Changing a nanobody against a bAvd-like protein

The target is a bacterial bAvd-like domain-containing protein: MNIKSSPKLSQIAIKIMSAYTYWSDLTRFIPKMRRYSLGIKIDTSFSDLIELISIAQFSTGERRVDALGRAITKNDVLKFLLYSLQELGGMEMKKFLDLSEKLEEIGQMLYGWKNQAQKQTAQMIK

The starting nanobody, numbered sequentially along its chain, is: EVQLVESGGGLVQPGGSLRLSCAASGRSISDFWMGWFRQAPGQEREFVALIGPLHNGPDYSDSAKGRFTISRDNAKNTVYLQMNSLKPEDTGVYFCAAIEPIFFLKMYWGQGTQVTVSS

Here is the predicted structure of the unmutated complex.
């Protein structure tokens, strides 16, 4: 086992951190009423996405497929939470658009990885 | 899908005004966020203004605030950009965009209309 080696960040993890950093830089501009309710939910959703990617990265088979499926769902919900924040006046439309573009790319990458993991899992069951 | 045709561009002197129009067909603009973007030669396309289908206030770039006004007329399926106090740095091709912001982000673009601000 190569347990002493530092794992490399995956391309998906790097893109998630880019989106999370962009979100983090916006949080001080969110009205306090929204910051400590929907804002916390969004922040938690970003950290949950990171956790799911970590599980997927260090898993194989059905566990990896399951983690990726949950990550895709979390990513989609996150886009909707951000849209909701924008509609409630807590975020500018352009900032939401920028974040939505980042999450769209992440979603495409997650979907591709899940499909690859599903094919590999199907081959192992045979 | 939605087709977008911009009009109202032209040559104007500094300090002048123009009103751009974006006529949509195929789908109602009430389904979209609508926006204006512009592109100067050798530059990337930049955000100018966005407006939602509801009563949420429009969003403007720093350079557009106080000078430009985006509006929509759902009955005419048309979006406008009123540009006042024009400066040479406003010169470029102005593109209309229709944006589906929920679920899967999708953007539709017009062909653009040229705005030239020159003495």
């Amino acid at each position: 086992m190569n347990i002493k080696s530092s794992p490399k960040l995956s391309q998906i993890a790097i893109k998630i951190m880019s989106a999370y950093t962009y979100w983090s830089d916006l949080t001080r501009f969110i009205p306090k009423m929204r910051r400590y309710s929907l804002g916390i939910k969004i922040d938690t959703s970003f950290s949950d996405l990171i956790e799911l990617i970590s599980i997927a990265q260090f898993s194989t088979g059905e566990r990896r497929v399951d983690a990726l499926g949950r990550a895709i769902t979390k990513n989609d919900v996150l886009k909707f939470l951000l849209y909701s924040l924008q509609e409630l006046g807590g975020m500018e439309m352009k900032k939401f658009l920028d974040l939505s573009e980042k999450l769209e790319e992440i979603g495409q990458m997650l979907y591709g990885w899940k499909n690859q993991a599903q094919k590999q899992t199907a081959q192992m069951i045979k | 899908e939605v087709q977008l045709v911009e009009s109202g561009g032209g040559l104007v002197q500094p300090g002048g005004s123009l009103r751009l129009s974006c006529a949509a067909s195929g789908r109602s603009i009430s389904d979209f966020w609508m926006g204006w973007f512009r592109q100067a030669p050798g530059q990337e396309r930049e955000f100018v203004a966005l407006i939602g289908p509801l009563h949420n206030g429009p969003d403007y770039s720093d350079s557009a605030k106080g000078r430009f006004t985006i509006s929509r007329d759902n009955a005419k399926n048309t979006v406008y950009l009123q540009m006042n106090s024009l400066k040479p740095e406003d010169t470029g091709v102005y593109f209309c965009a229709a944006i589906e912001p929920i679920f899967f982000l999708k953007m539709y673009w017009g062909q653009g209309t040229q705005v030239t601000v020159s003495s």

Every structure and binding effect described here is computed, not measured.

1. Binder P53, in CDR2, has no steady contact with the target. Should P53S go into an affinity-maturation round? It is optional, since predicted binding seems unaffected. Serine makes no steady contact either, which probably explains the indifference. The starting design remains the current lead.

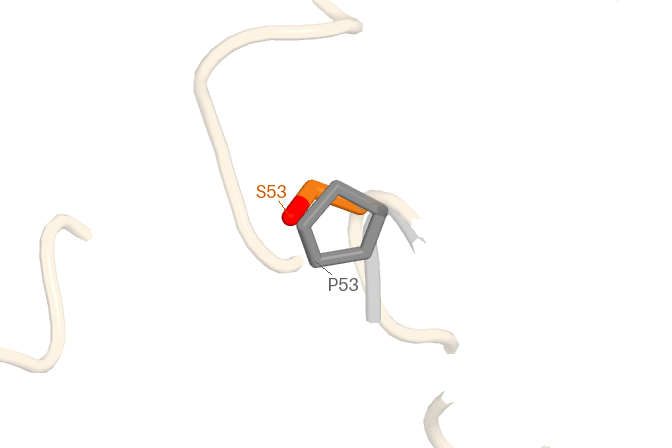
P53S appears with no target residue close enough to draw; close-ups show old side chains in gray, new ones in orange and target residues in blue. Each close-up shows one of several predicted models, with close polar atoms joined by dashes; the text goes by what most predictions agree on, which may be fewer bonds.

2. In CDR2, L50 packs against target M93 and K94. In CDR3, F103 touches target F80 and L105 touches L97, S100 and E101, while their backbones hydrogen-bond to K79 and E104, respectively. Does L50P+F103V+L105F send predicted binding up, down or nowhere? Sharply down. The mutant has no reliable modelled placement. Proline may distort the strand at position 50, but no single change can be blamed.

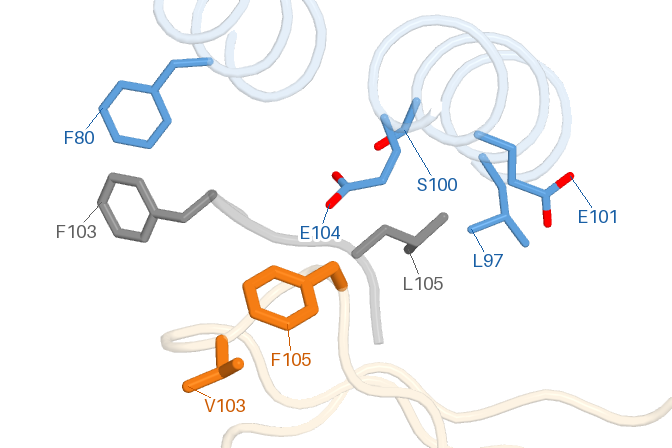
L105F and F103V are shown with target F80, L97, S100, E101 and E104.

3. In CDR2, G52 grazes target M93 and N56 hydrogen-bonds to E87; in CDR3, I102 rests on target F80 and Y83. Is G52S+N56D+I102L predicted to bind more strongly? No, far more weakly, and its position on the target is uncertain. Aspartate may be repelled by target E87, though this mutant cannot separate the changes.

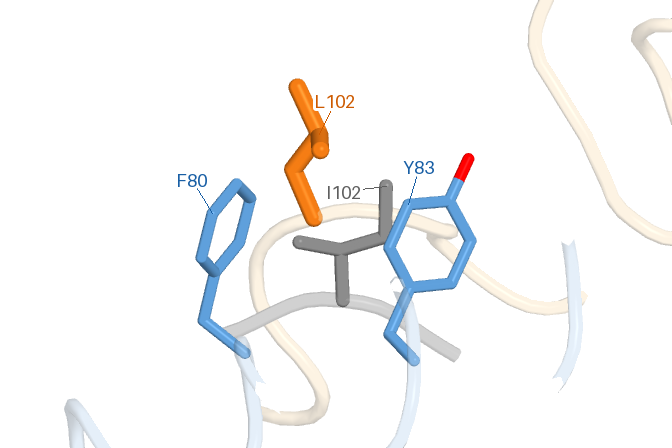
I102L is shown with target F80 and Y83.

4. M107, in CDR3, only brushes target E101. Were the binder to carry M107Y, how would it fare against the current lead? Likely better, by prediction. Tyrosine lies against E101 and hydrogen-bonds to it, suggesting that a ring tipped with a hydroxyl suits this acidic residue. Although binder P101 loses contact with target F96, this mutant becomes the current lead.

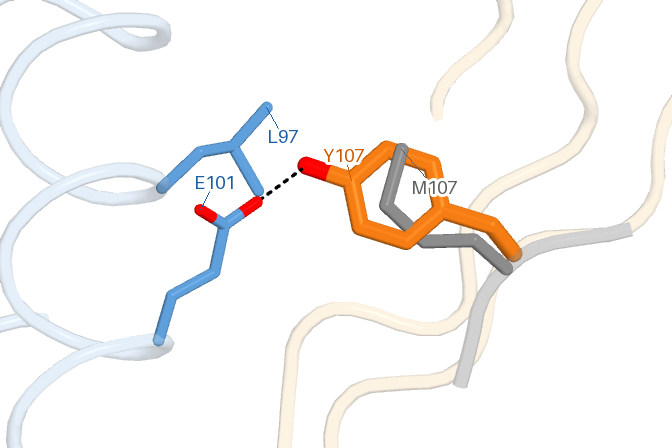
M107Y is shown with target L97 and E101.

5. L50 now sits against target M93, K94 and L97. True or false: L50D changes predicted binding very little. False; it deteriorates greatly, with no convincing bound arrangement. Despite the nearby lysine, this patch presents mostly hydrocarbon, and burying a short, charged side chain there is probably costly.

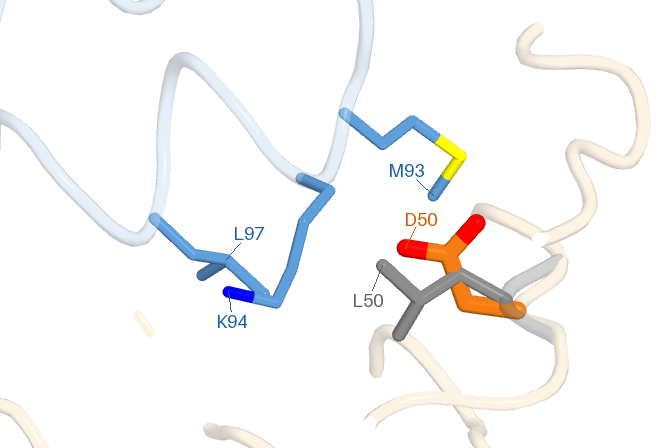
L50D is shown with target M93, K94 and L97.

6. W33, in CDR1, spans target Y83, Q86, M93, F96 and L97. G57, in CDR2, skims target M93, and Y107 packs against and hydrogen-bonds to target E101. What happens to predicted binding with W33G+G57L+Y107W? It falls steeply, and the mutant cannot be placed with confidence. Removing the broad tryptophan ring at 33 is a plausible cause, but the other changes may contribute.

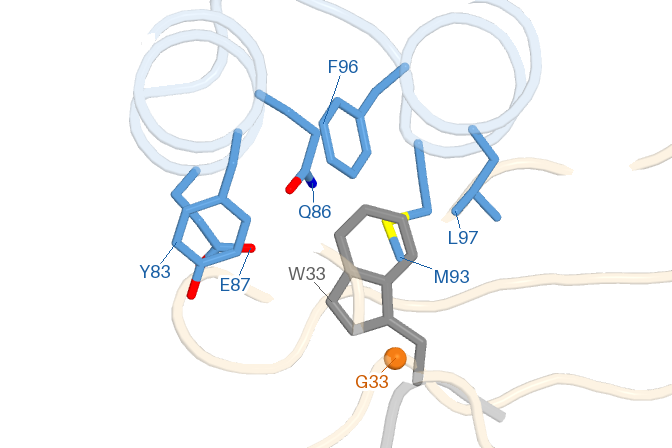
W33G is shown with target Y83, Q86, E87, M93, F96 and L97.

7. D59, in CDR2, lies near the like-charged target E92, touches M93 and hydrogen-bonds to the backbone of M93 and K94. G52 grazes target M93, and Y107 engages E101. Should G52L+D59P+Y107V go into affinity maturation? No; it seems to undermine predicted binding severely, leaving no trustworthy complex. Proline and valine lack the hydrogen-bonding groups they replace, and leucine may crowd position 52; their separate effects are unknown.

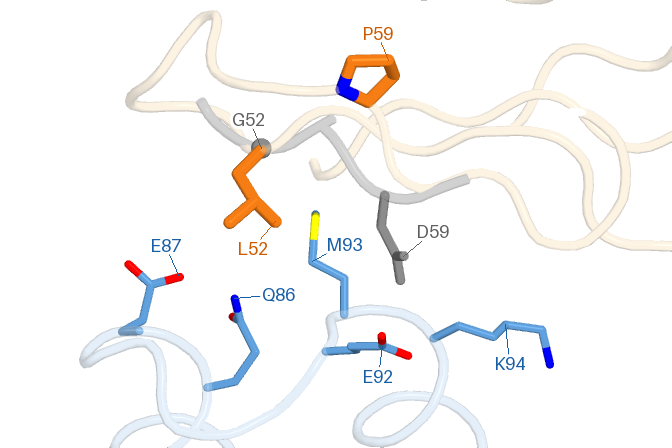
D59P and G52L are shown with target Q86, E87, E92, M93 and K94.

8. F103 hydrogen-bonds through its backbone to target K79. Up, down or flat: how does F103Y affect predicted binding? Flat. Tyrosine only brushes target K79 and E104, and the hydrogen bond is no longer seen, suggesting that it contributes little. The current lead stays.

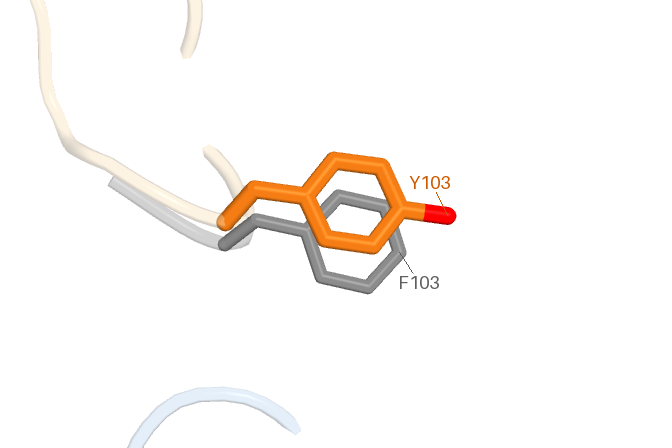
F103Y appears with no target residue near enough to draw.

9. G57 makes only glancing contact with target M93. Is the G57P mutant expected to be a stronger binder? No, it is predicted to bind about as well, and is set aside. Proline keeps the same faint contact, so this loop position seems to tolerate a rigid residue without profiting from it.

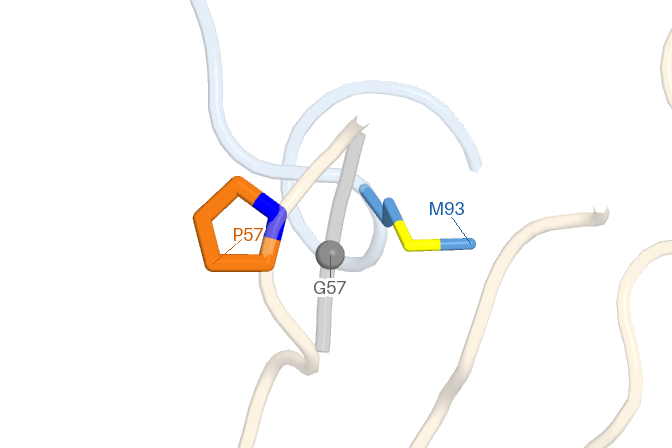
G57P is shown with target M93.

10. L50 packs against target M93, K94 and L97, its neighbor I51 grazes M93, and Y107 hydrogen-bonds to E101. With L50V+I51V+Y107N, how would the binder compare with the current lead? Likely far worse, and the prediction settles on no dependable placement. All three side chains shrink, so lost packing is a reasonable guess, though it cannot be pinned on one position.

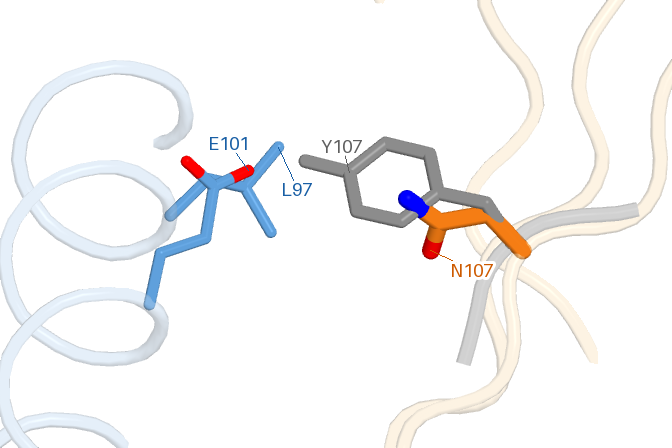
Y107N is shown with target L97 and E101.

11. I102 lies against the rings of target F80 and Y83. True or false: I102L alone changes predicted binding very little. True, so the current lead stays. Leucine, equally large and hydrophobic, keeps both contacts. In hindsight, this points toward G52S or N56D as the trouble in mutant 3.

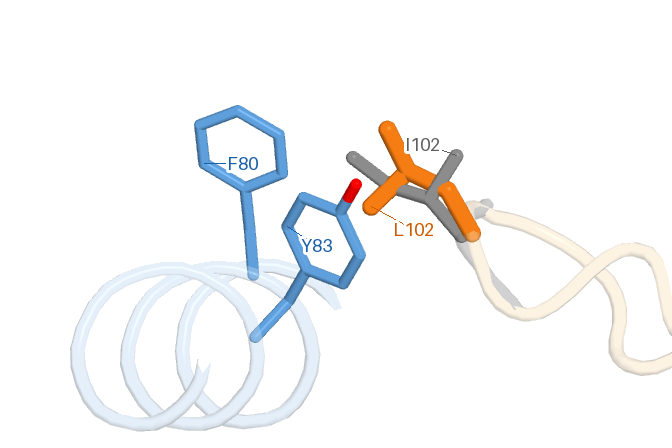
I102L is shown beside target F80 and Y83.

12. In CDR3, I102 touches target F80 and Y83, and F104 skims target E104. L105 packs against target S100, E101 and E104, with a backbone hydrogen bond to the last. What does I102L+F104T+L105I do to predicted binding? It probably improves it, and this mutant becomes the current lead. L102 and T104 keep their predecessors' contacts, while I105 trades target E101 for L97 and retains the rest. That more hydrophobic pairing may help, but F104T and L105I are not tested separately, and I102L alone makes little difference.

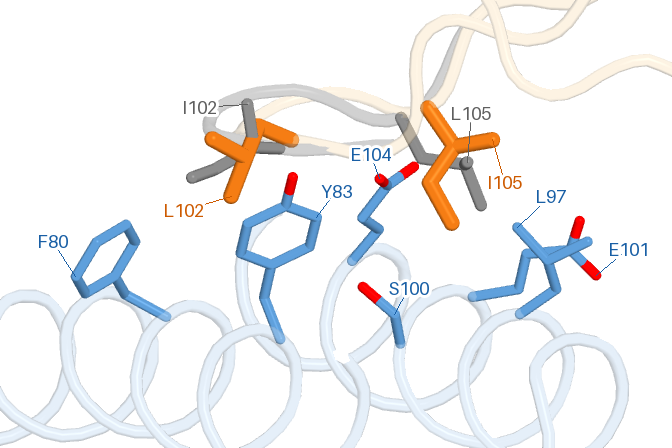
L105I and I102L are shown with target F80, Y83, L97, S100, E101 and E104.

13. L50 still nestles against target M93, K94 and L97. Should L50F go into affinity maturation? No; it seems to undermine predicted binding, though less drastically than L50D. Phenylalanine touches the same residues, so the contacts do not explain the loss. Perhaps the site needs leucine's size and shape as well as its hydrophobicity.

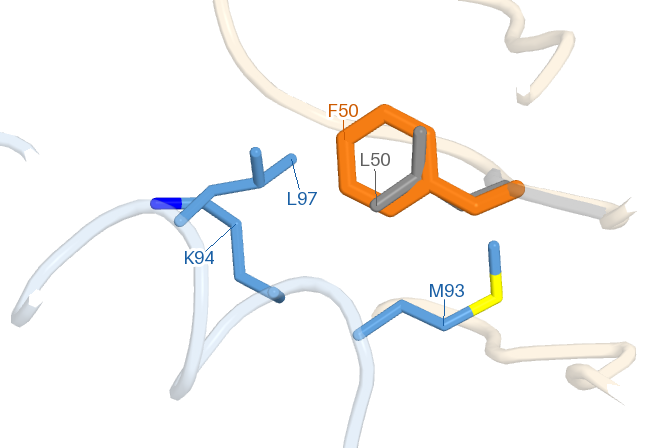
L50F is shown with target M93, K94 and L97.

14. G57 remains in light contact with target M93. Does G57Q move predicted binding up or down, or leave it flat? It leaves it flat, and the change is not kept. Glutamine also just brushes M93, apparently finding no use for its amide group.

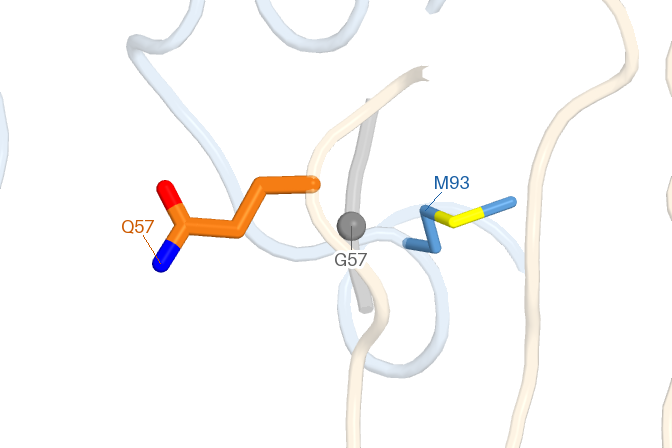
G57Q is shown with target M93.

15. D31, in CDR1, has no lasting contact with the target. Is D31G predicted to make a stronger binder? No, it comes out about equal, and the current lead stands. Glycine makes no steady contact either. Elsewhere, the backbone hydrogen bond from binder F103 to target K79 disappears, again at little apparent cost.

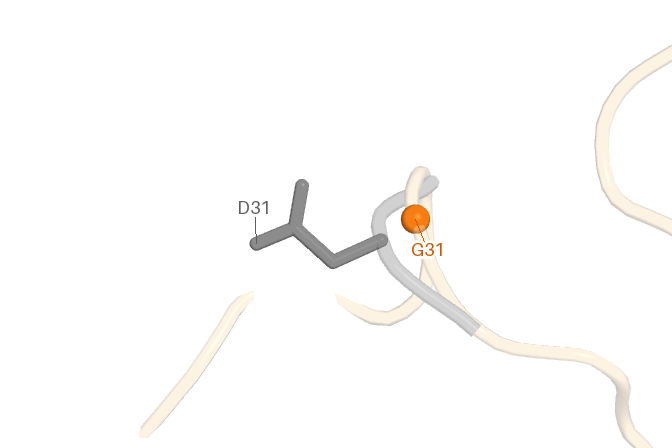
D31G appears with no target residue close enough to draw.

16. In CDR2, G52 and G57 graze target M93, while P58 has no steady contact. Were the binder to carry G52S+G57Q+P58T, how would it fare? Likely on par with the current lead in predicted binding, so it is not adopted. S52 packs against target M93, T58 brushes it, Q57 hydrogen-bonds to Q86, and I105 gains contact with E101. However, N56 loses its hydrogen bond to target E87, and the gains and loss may cancel. Since G52S is tolerated here, N56D becomes the main suspect in mutant 3.

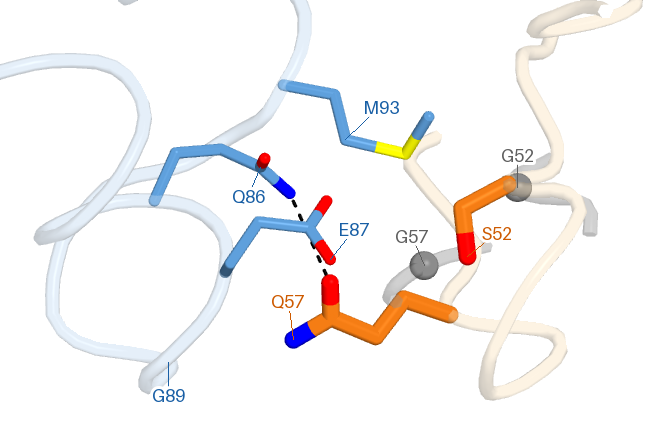
G57Q and G52S are shown with target Q86, E87, G89 and M93.

The best design overall is mutant 12, carrying I102L+F104T+L105I+M107Y. It has a confidently modelled interface and is predicted to bind far better than the starting nanobody: EVQLVESGGGLVQPGGSLRLSCAASGRSISDFWMGWFRQAPGQEREFVALIGPLHNGPDYSDSAKGRFTISRDNAKNTVYLQMNSLKPEDTGVYFCAAIEPLFTIKYYWGQGTQVTVSS

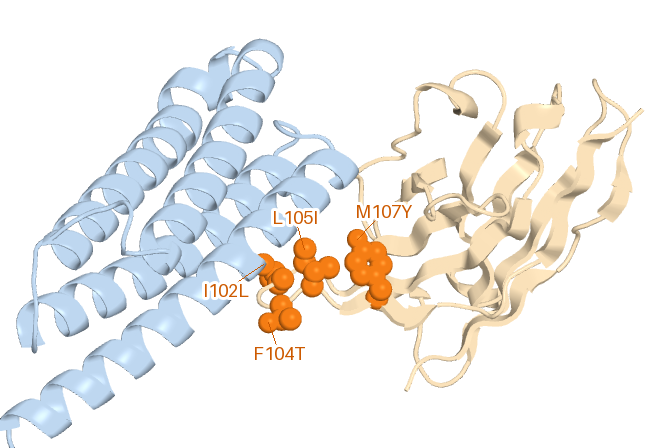
The final complex shows the target in pale blue, the binder in pale orange and side chains that differ from the start as orange spheres.

On this largely helical target surface, the predictions favor hydrophobic packing bordered by hydrogen bonds. Binder W33 spreads a large ring across target Y83, Q86, M93, F96 and L97, while leucine is the best residue tried at 50, against M93, K94 and L97. Binder F47, I99 and P101, never varied, cover target K94, L97 and Y83, respectively. Either leucine or isoleucine at 102 suits target F80 and Y83, and the best design sets I105 against target L97, S100 and E104.

Among polar contacts, the clearest preference is tyrosine at 107, hydrogen-bonding to target E101. The best design also keeps N56 bonded to target Q86 and E87, and D59 to the backbone of M93. The changes tried at binder positions 31, 53 and 57 offer little on their own, as does F103Y.

The predictions argue against aspartate or phenylalanine at 50. Less certainly, because these changes occur only in combinations, they discourage removing the W33 ring, putting an acid at 56 beside target E87, placing proline at 50 or 59, and replacing Y107.